# Minibinder mutations against a DUF484 family protein

A phenylalanine on one helix of the target, a DUF484 family protein, anchored a hydrophobic patch bordered by glutamates, a short strand and polar loops. A 92-residue minibinder met this site with its helices 1 and 4.

Target sequence: MNDREVAEYLLANPEFFVEHAETLATIRLANPHGKAAVSLQERQMEMLRDKNKHLERRLAELLRYGHENDSIASKFNRWTIRVMAERDPYALPRTIAGGLRDVFDVPQAALRVWDVAEPYAQADFARHVSEEVRIFAGSLSTPYCGANTGFEAAQWLAQMAGASNGAGNPATNPATSATDDPSAASSETAQTTESIALLALRDPEGAEDAPTFGLLVMGSSDPRRFHEGMATDFLTQIGALASAALSRLLPR

Starting binder: DDDAIEEFIEALKELIKSASDDDDDAAEEAEELLEQIAELFKSGDYEEAIEILRELIDRITDTVPPDDPNYQRILNFLYMLEFFLKQQAASN

The predicted pose of the binder on its target:
């Protein structure tokens, strides 16, 4: 009878241990490192301690993941409150992008929308975008994350940074900061954009095949900040909230 | 999603044609590769479509100066199409 057959028998016949208690009490197990044999009960206690320690380690991992999720949810809630509190529709894009920077520590953030209602069509955030941007945004089912290969949306990051600086220093650039030229603004800040994330903006109340109405860009000088293999579930939630907030700019 | 691939292909054809001033043969070669990509997409052969797209990217990189602004615009749009194809490949 081989060891496997003995083990299978013992597992299938637990009454053996009851019926042969004296034999079990006298059995001594070899200690792999030691001079003295251990009882079967001591070996079982070692195995249970090891199992308990393994389970404690796994429990600590699950608690850490749960704590990290609570921290992200708290940040998302704070950002949501900031966005919902913004009553000026002309300030809403800046409030969204600013909140990504301030609450989520996103180094660079900007957005553009298109096909908006007439009062908003002349706003800086509704400036012309290329057909390429419209087609790409329409094709996105998940956020893009990857290297900045020279995307048009990366140039918006330079413009948004320039506009923020102008707003923060009104006395220095009131008249000459007509930054309609993305190439002029992009040369100051686009040099530091190594990785980007791109999020399509879709009307949550629109038809399933409704066209996209905007694109949100986040950028970093760290090429690993928005790397190709990163999980995108959180970015999808950011895009969904931004879409819902900005949908009030759409006609009707 | 046949609508999305058609939008990419038609816009790329127009962009390549407007950027290739006097070289109808190169533009026609690019258009043939783009048509192959569209057909492979429609038959669900996404990995092969990606391979043809990489061949097109390589040809454009080899024949156009890297500082040409029309070249950079075309190249970025080809990378957008590559991402779209990869999304489709991952979802089947």
């Amino acid at each position: 009878m081989n060891d496997r057959e003995v083990a299978e028998y013992l597992l299938a016949n637990p009454e053996f241990f009851v019926e042969h208690a004296e034999t079990l009490a006298t059995i001594r197990l070899a200690n792999p490192h030691g001079k003295a044999a251990v009882s079967l009960q001591e070996r079982q206690m070692e195995m249970l301690r090891d199992k308990n320690k393994h389970l404690e380690r796994r429990l600590a991992e699950l608690l850490r993941y749960g704590h990290e999720n609570d921290s992200i949810a708290s940040k998302f809630n704070r950002w949501t409150i900031r966005v919902m509190a913004e009553r000026d529709p002309y300030a809403l894009p800046r409030t969204i992008a600013g909140g990504l920077r301030d609450v989520f520590d996103v180094p660079q953030a900007a957005l553009r929308v298109w096909d908006v209602a007439e009062p908003y069509a002349q706003a800086d955030f509704a400036r012309h975008v290329s057909e390429e941007v419209r087609i790409f945004a329409g094709s996105l089912s998940t956020p893009y994350c990857g290297a900045n290969t020279g995307f048009e949306a990366a140039q918006w990051l330079a413009q948004m940074a320039g506009a923020s600086n102008g707003a923060g220093n009104p006395a220095t650039n009131p008249a000459t900061s007509a930054t309609d030229d993305p190439s002029a603004a992009s040369s100051e800040t686009a040099q530091t954009t190594e990785s980007i994330a791109l999020l399509a903006l879709r009307d949550p109340e629109g038809a399933e095949d409704a066209p996209t109405f905007g694109l949100l860009v986040m950028g970093s000088s760290d090429p690993r900040r928005f790397h190709e293999g990163m999980a995108t579930d959180f970015l999808t939630q950011i895009g969904a909230l931004a879409s819902a907030a900005l949908s009030r700019l759409l006609p009707r | 999603d046949d609508d999305a691939i058609e939008e990419f292909i038609e816009a790329l054809k127009e962009l390549i044609k407007s950027a290739s001033d006097d070289d109808d043969d190169a533009a026609e070669e690019a258009e043939e590769l783009l048509e192959q990509i569209a057909e492979l997409f429609k038959s669900g052969d996404y990995e092969e479509a990606i391979e043809i797209l990489r061949e097109l990217i390589d040809r454009i990189t080899d024949t156009v100066p890297p500082d040409d602004p029309n070249y950079q615009r075309i190249l970025n749009f080809l990378y957008m199409l590559e991402f779209f194809l990869k999304q489709q490949a991952a979802s089947n």

All structures and binding outcomes here were computed, not measured. Each design was compared with the baseline, the best binder up to that point. Mutations are always in the binder, and residues numbered above 92 are the target's.

## F77→E + F84→M + Q87→I

On helix 4, F77 packed against E132 and I135, F84 lay on S139, and Q87 hydrogen-bonded to S139, S141 and T142. For predicted binding, the trio was very harmful. No reliable pose emerged. Isoleucine cannot make glutamine's side-chain hydrogen bonds, and E77 could repel E132, but the effects were not separated.

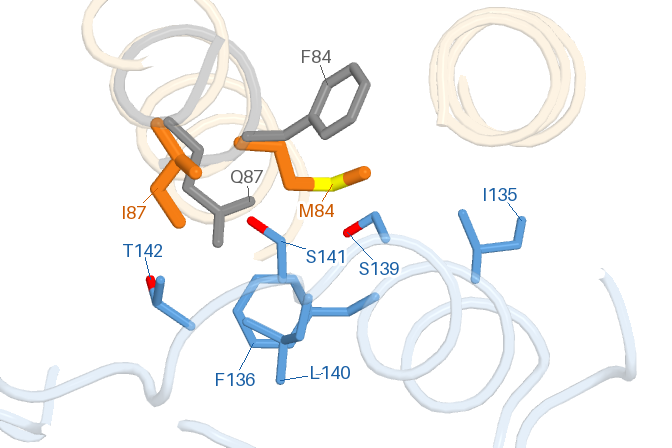
Q87→I and F84→M overlaid on the baseline pose near S139, S141 and T142, with old side chains gray, new ones orange and target residues blue. Dashes in these pictures mark polar contacts in a single prediction; the text goes by what most predictions agree on, which may be fewer bonds.

## F8→Y

F8, on helix 1, nestled against I135, F136 and S139. Tyrosine was likely a major setback. The model could not place the binder with confidence, so no contacts explained why one added hydroxyl cost so much in this background.

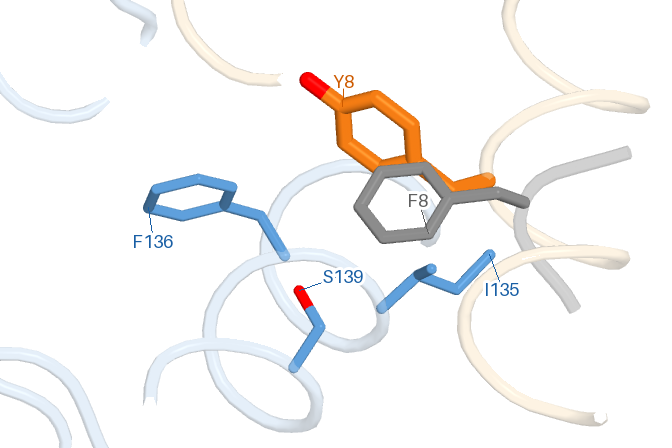
F8→Y beside I135, F136 and S139.

## F8→W + A11→G + R73→I

F8 covered the target helix, A11 grazed I135, and R73 on helix 4 formed a salt bridge with E132. With these mutations, the binder fell far below the baseline in the predictions. Its placement was uncertain. A bulkier ring, a helix-loosening glycine and the lost charge were all possible causes.

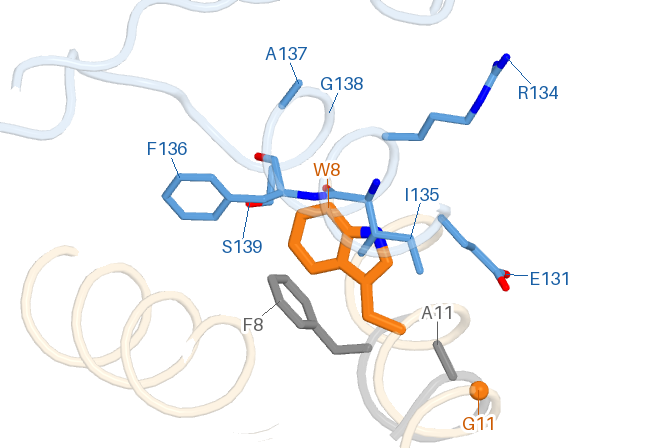
F8→W and A11→G overlaid on the baseline pose near I135, F136 and S139.

## N76→Q

N76, on helix 4, hydrogen-bonded to T149 and the G150 backbone in a target loop. Lengthening it did great harm to modelled binding. No dependable pose remained. Glutamine keeps the amide but may hold it too far out for this loop.

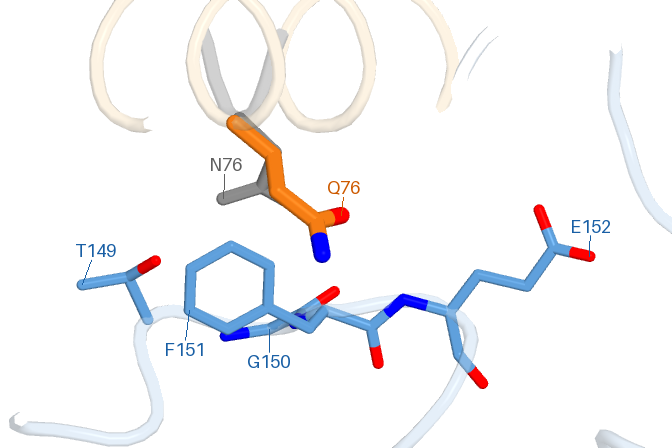
N76→Q overlaid on the baseline pose by T149 and G150.

## L15→Y + M80→W + K86→Y

M80 rested on F136 and F151, while L15 only brushed E132 and K86 brushed E228. The aromatic trio was likely a large step backward. The binder moved elsewhere: Y15 met the target's L48, K51, N52 and L55, W80 its L59, L63, A231, D233 and F234, and Y86 its R225. The rings may have been too bulky for the original fit.

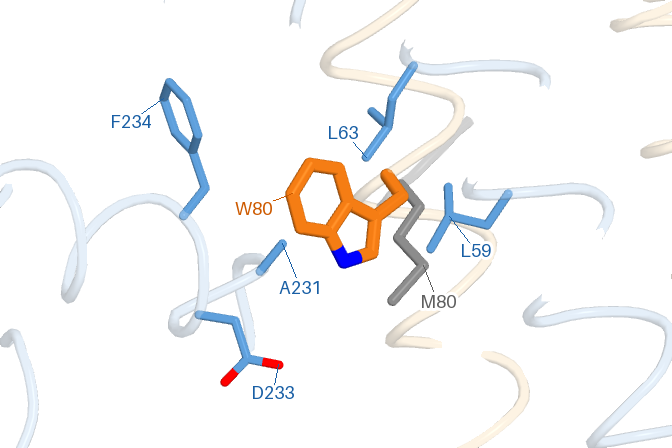
M80→W near the target's L59, L63 and F234, with the old binder laid onto the new pose.

## R73→M + F83→S + K86→R

R73 paired with E132, F83 on helix 4 packed against F136, L140 and Y144, and K86 lay marginally against E228. This design was predicted to underperform the baseline badly. It found no convincing pose, perhaps because it shed both a charge pair and a large hydrophobic group.

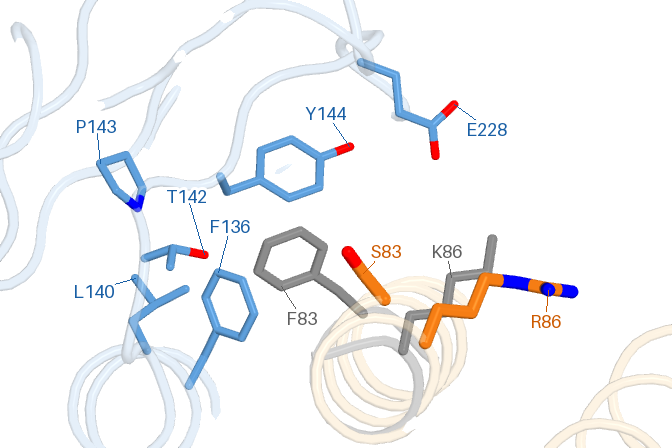
F83→S and K86→R overlaid on the baseline pose near F136, Y144 and E228.

## E6→D + M80→Q + F83→I

E6, on helix 1, had no lasting target contact, whereas M80 and F83 shared F136. For computed binding, the combination was severely damaging. The pose was unresolved. A polar amide at 80 may suit its aromatic neighbors poorly, though it was not tested alone.

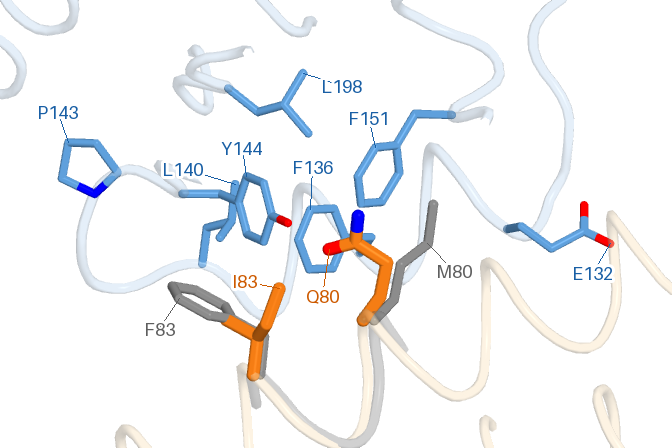
M80→Q and F83→I overlaid on the baseline pose near F136, Y144 and F151.

## N76→T

N76 held the T149–G150 loop through its amide. Threonine was likely a serious setback. No trustworthy pose resulted. Since a shorter, branched side chain fared as poorly as a longer one, asparagine's particular reach probably mattered.

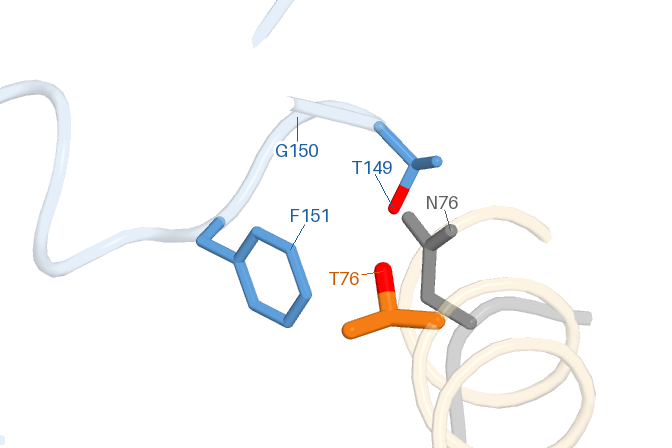
N76→T beside T149, G150 and F151.

## F77→W + M80→R + F83→N

F77 lay on E132 and I135, while M80 and F83 covered F136 and nearby hydrophobic residues. With all three replaced, the binder was expected to trail the baseline by a wide margin. It had no well-defined pose. Burying a charge and an amide against aromatic rings was a plausible cause, as was crowding by W77.

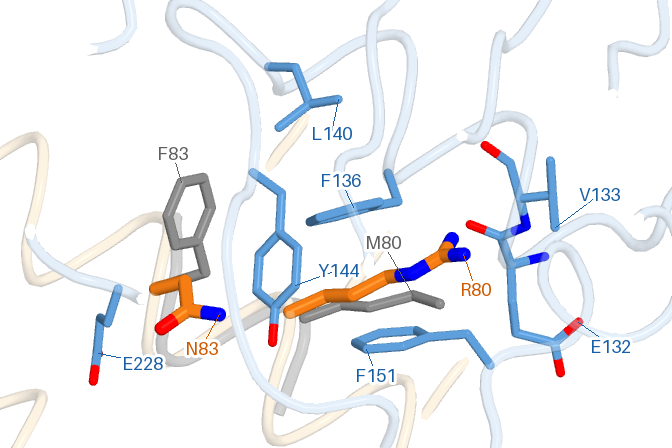
M80→R and F83→N overlaid on the baseline pose near F136, Y144 and F151.

## R73→M

R73 both packed against E132 and balanced its charge. For predicted binding, methionine alone was very harmful. The binder could not be reliably positioned. This baseline may have depended on the salt bridge, or on a polar residue at this spot.

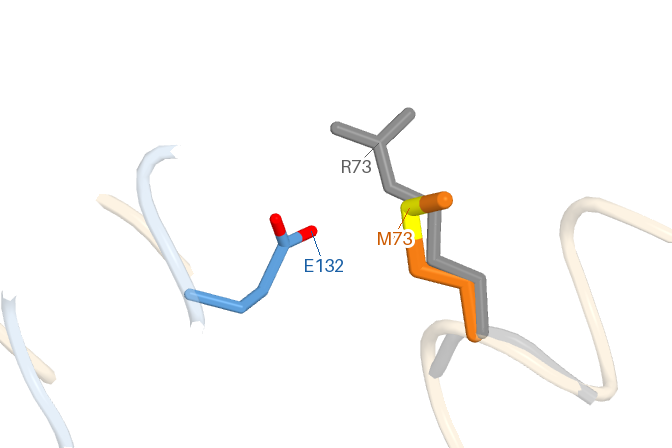
R73→M overlaid on the baseline pose beside E132.

## F83→I

F83 contacted F136, L140 and Y144. Isoleucine was likely an improvement, and it entered the baseline. I83 kept F136 and Y144 and exchanged L140 for F151. The compact, branched side chain apparently fitted better among the rings, even though the N76–T149 and Q87–S139 hydrogen bonds disappeared. The earlier loss with I83 therefore probably involved M80→Q or E6→D.

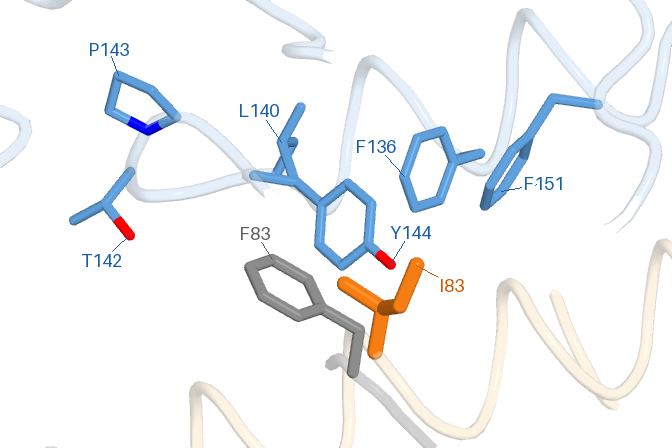
F83→I among F136, L140, Y144 and F151.

## E7→K + F8→Y + A11→R

On helix 1, E7 and A11 now only skimmed I135, while F8 packed against I135, F136 and S139. With these mutations, the binder outperformed the baseline in the predictions and replaced it.

K7 packed on I135. Y8 left F136 but kept I135 and hydrogen-bonded to S139. R11 lay along E131, E132 and I135 and formed a salt bridge with E132. The binder's L15 also settled onto E132 as M80 lost contact with it. Positive charge plausibly suited this acidic edge, but no single mutation could be credited. Y8 had done badly alone in the starting binder, so its effect seemed to depend on context.

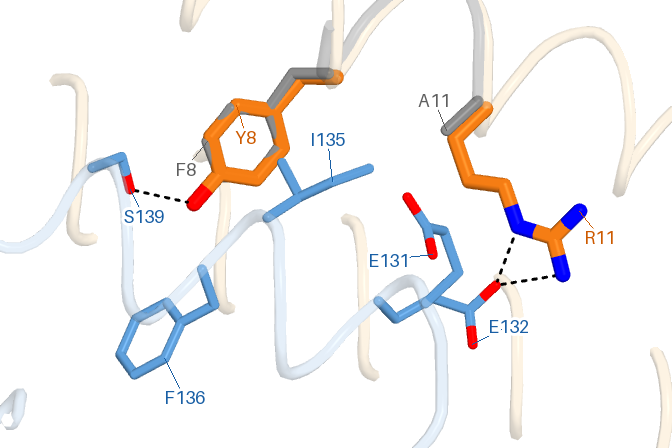
F8→Y and A11→R near E131, E132, I135 and S139.

## R73→E

R73 still formed its salt bridge with E132, now alongside R11. For modelled binding, reversing its charge was inconsequential, and the baseline kept R73. E73 sat close to the like-charged E132. R11 may have made the second bridge dispensable, which would explain the contrast with R73→M in the starting binder.

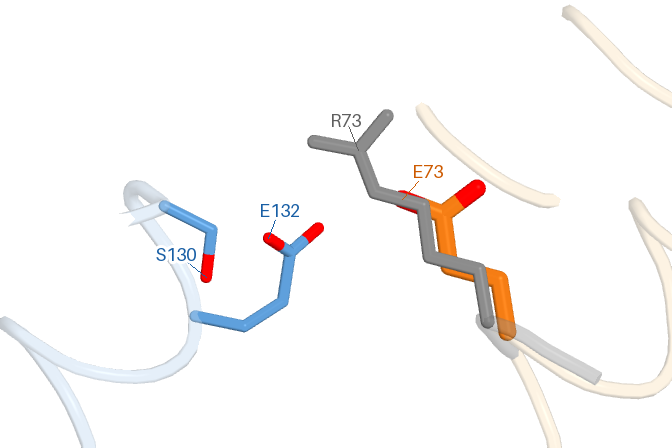
R73→E near S130 and E132.

## R11→Q + L15→I + I83→L

R11 spanned E131, E132 and I135, L15 leaned on E132, and I83 sat among F136, Y144 and F151. The set was likely a major setback and was dropped. Q11 retained only I135 and I15 hardly reached E132, while L83 kept the same partners. The weakened hold on E132 was the most visible explanation, though a poorer leucine fit could not be excluded.

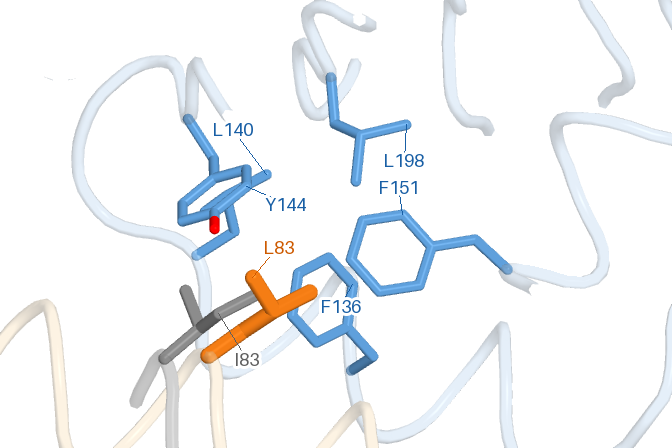
I83→L among F136, Y144 and F151.

## Y79→Q

Y79, on helix 4, packed against T149. With glutamine in place, the binder roughly matched the baseline in the predictions, and Y79 stayed. Q79 hydrogen-bonded to T149, while N76 stopped packing on G150. The polar gain may have offset the lost packing.

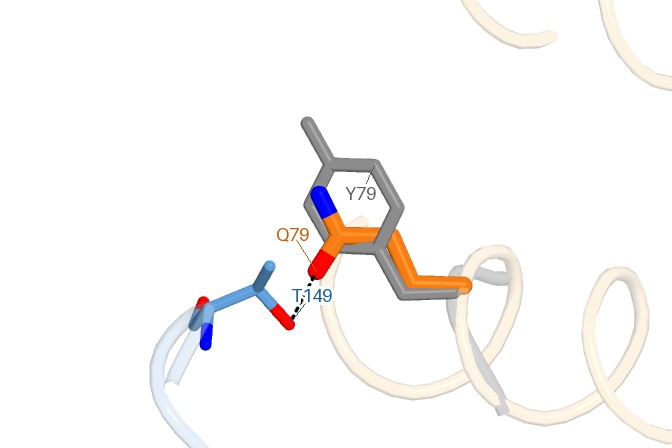
Y79→Q beside T149.

## A4→V

A4, near the start of helix 1, made only a glancing contact with S139. For predicted binding, valine made little difference and was not kept. V4 did pack on S139, but a small nonpolar contact with a serine probably offered little.

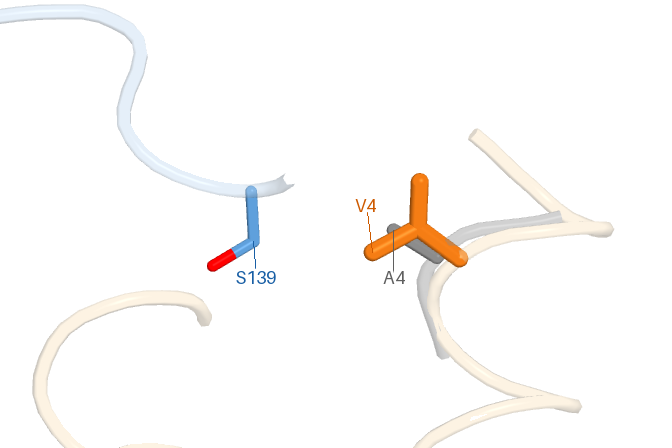
A4→V beside S139.

## The final binder and the target's preferences

The best design carried E7→K + F8→Y + A11→R + F83→I. It was predicted to bind better than the starting binder, with a confidently modelled interface.

Final binder: DDDAIEKYIERLKELIKSASDDDDDAAEEAEELLEQIAELFKSGDYEEAIEILRELIDRITDTVPPDDPNYQRILNFLYMLEIFLKQQAASN

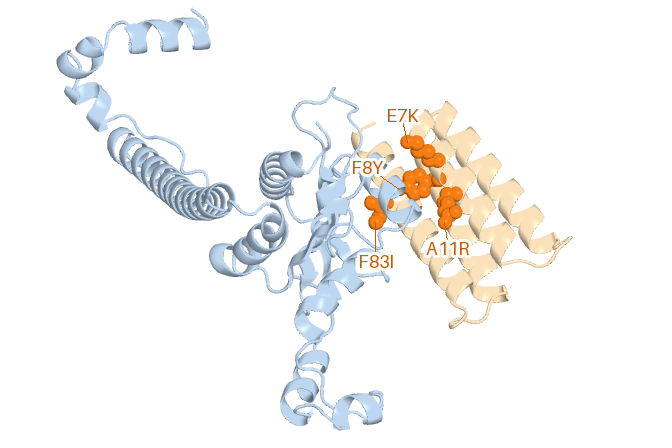
The final complex, with the target pale blue, the binder pale orange and side chains that differ from the start as orange spheres.

The predictions favored a hydrophobic center on helix 4, with M80 and a compact isoleucine at 83 against the target's F136, Y144 and F151, flanked by F77 on I135 and F84 on S139. At the polar borders, they favored asparagine at 76 for the G150 backbone, and the best design retained Q87 for S141 and T142.

On helix 1, they favored K7, Y8 and R11 as a group, covering I135, hydrogen-bonding to S139 and pairing with E132. In that background, positions 4, 73 and 79 each tolerated the one substitution tried.

The predictions argued against resizing N76, introducing Y8 alone into the starting binder, or leaving E132 without a positive partner. Designs with polar residues at 80 or 83, or tryptophan at 8, 77 or 80, also fared poorly, although always in combination with other mutations.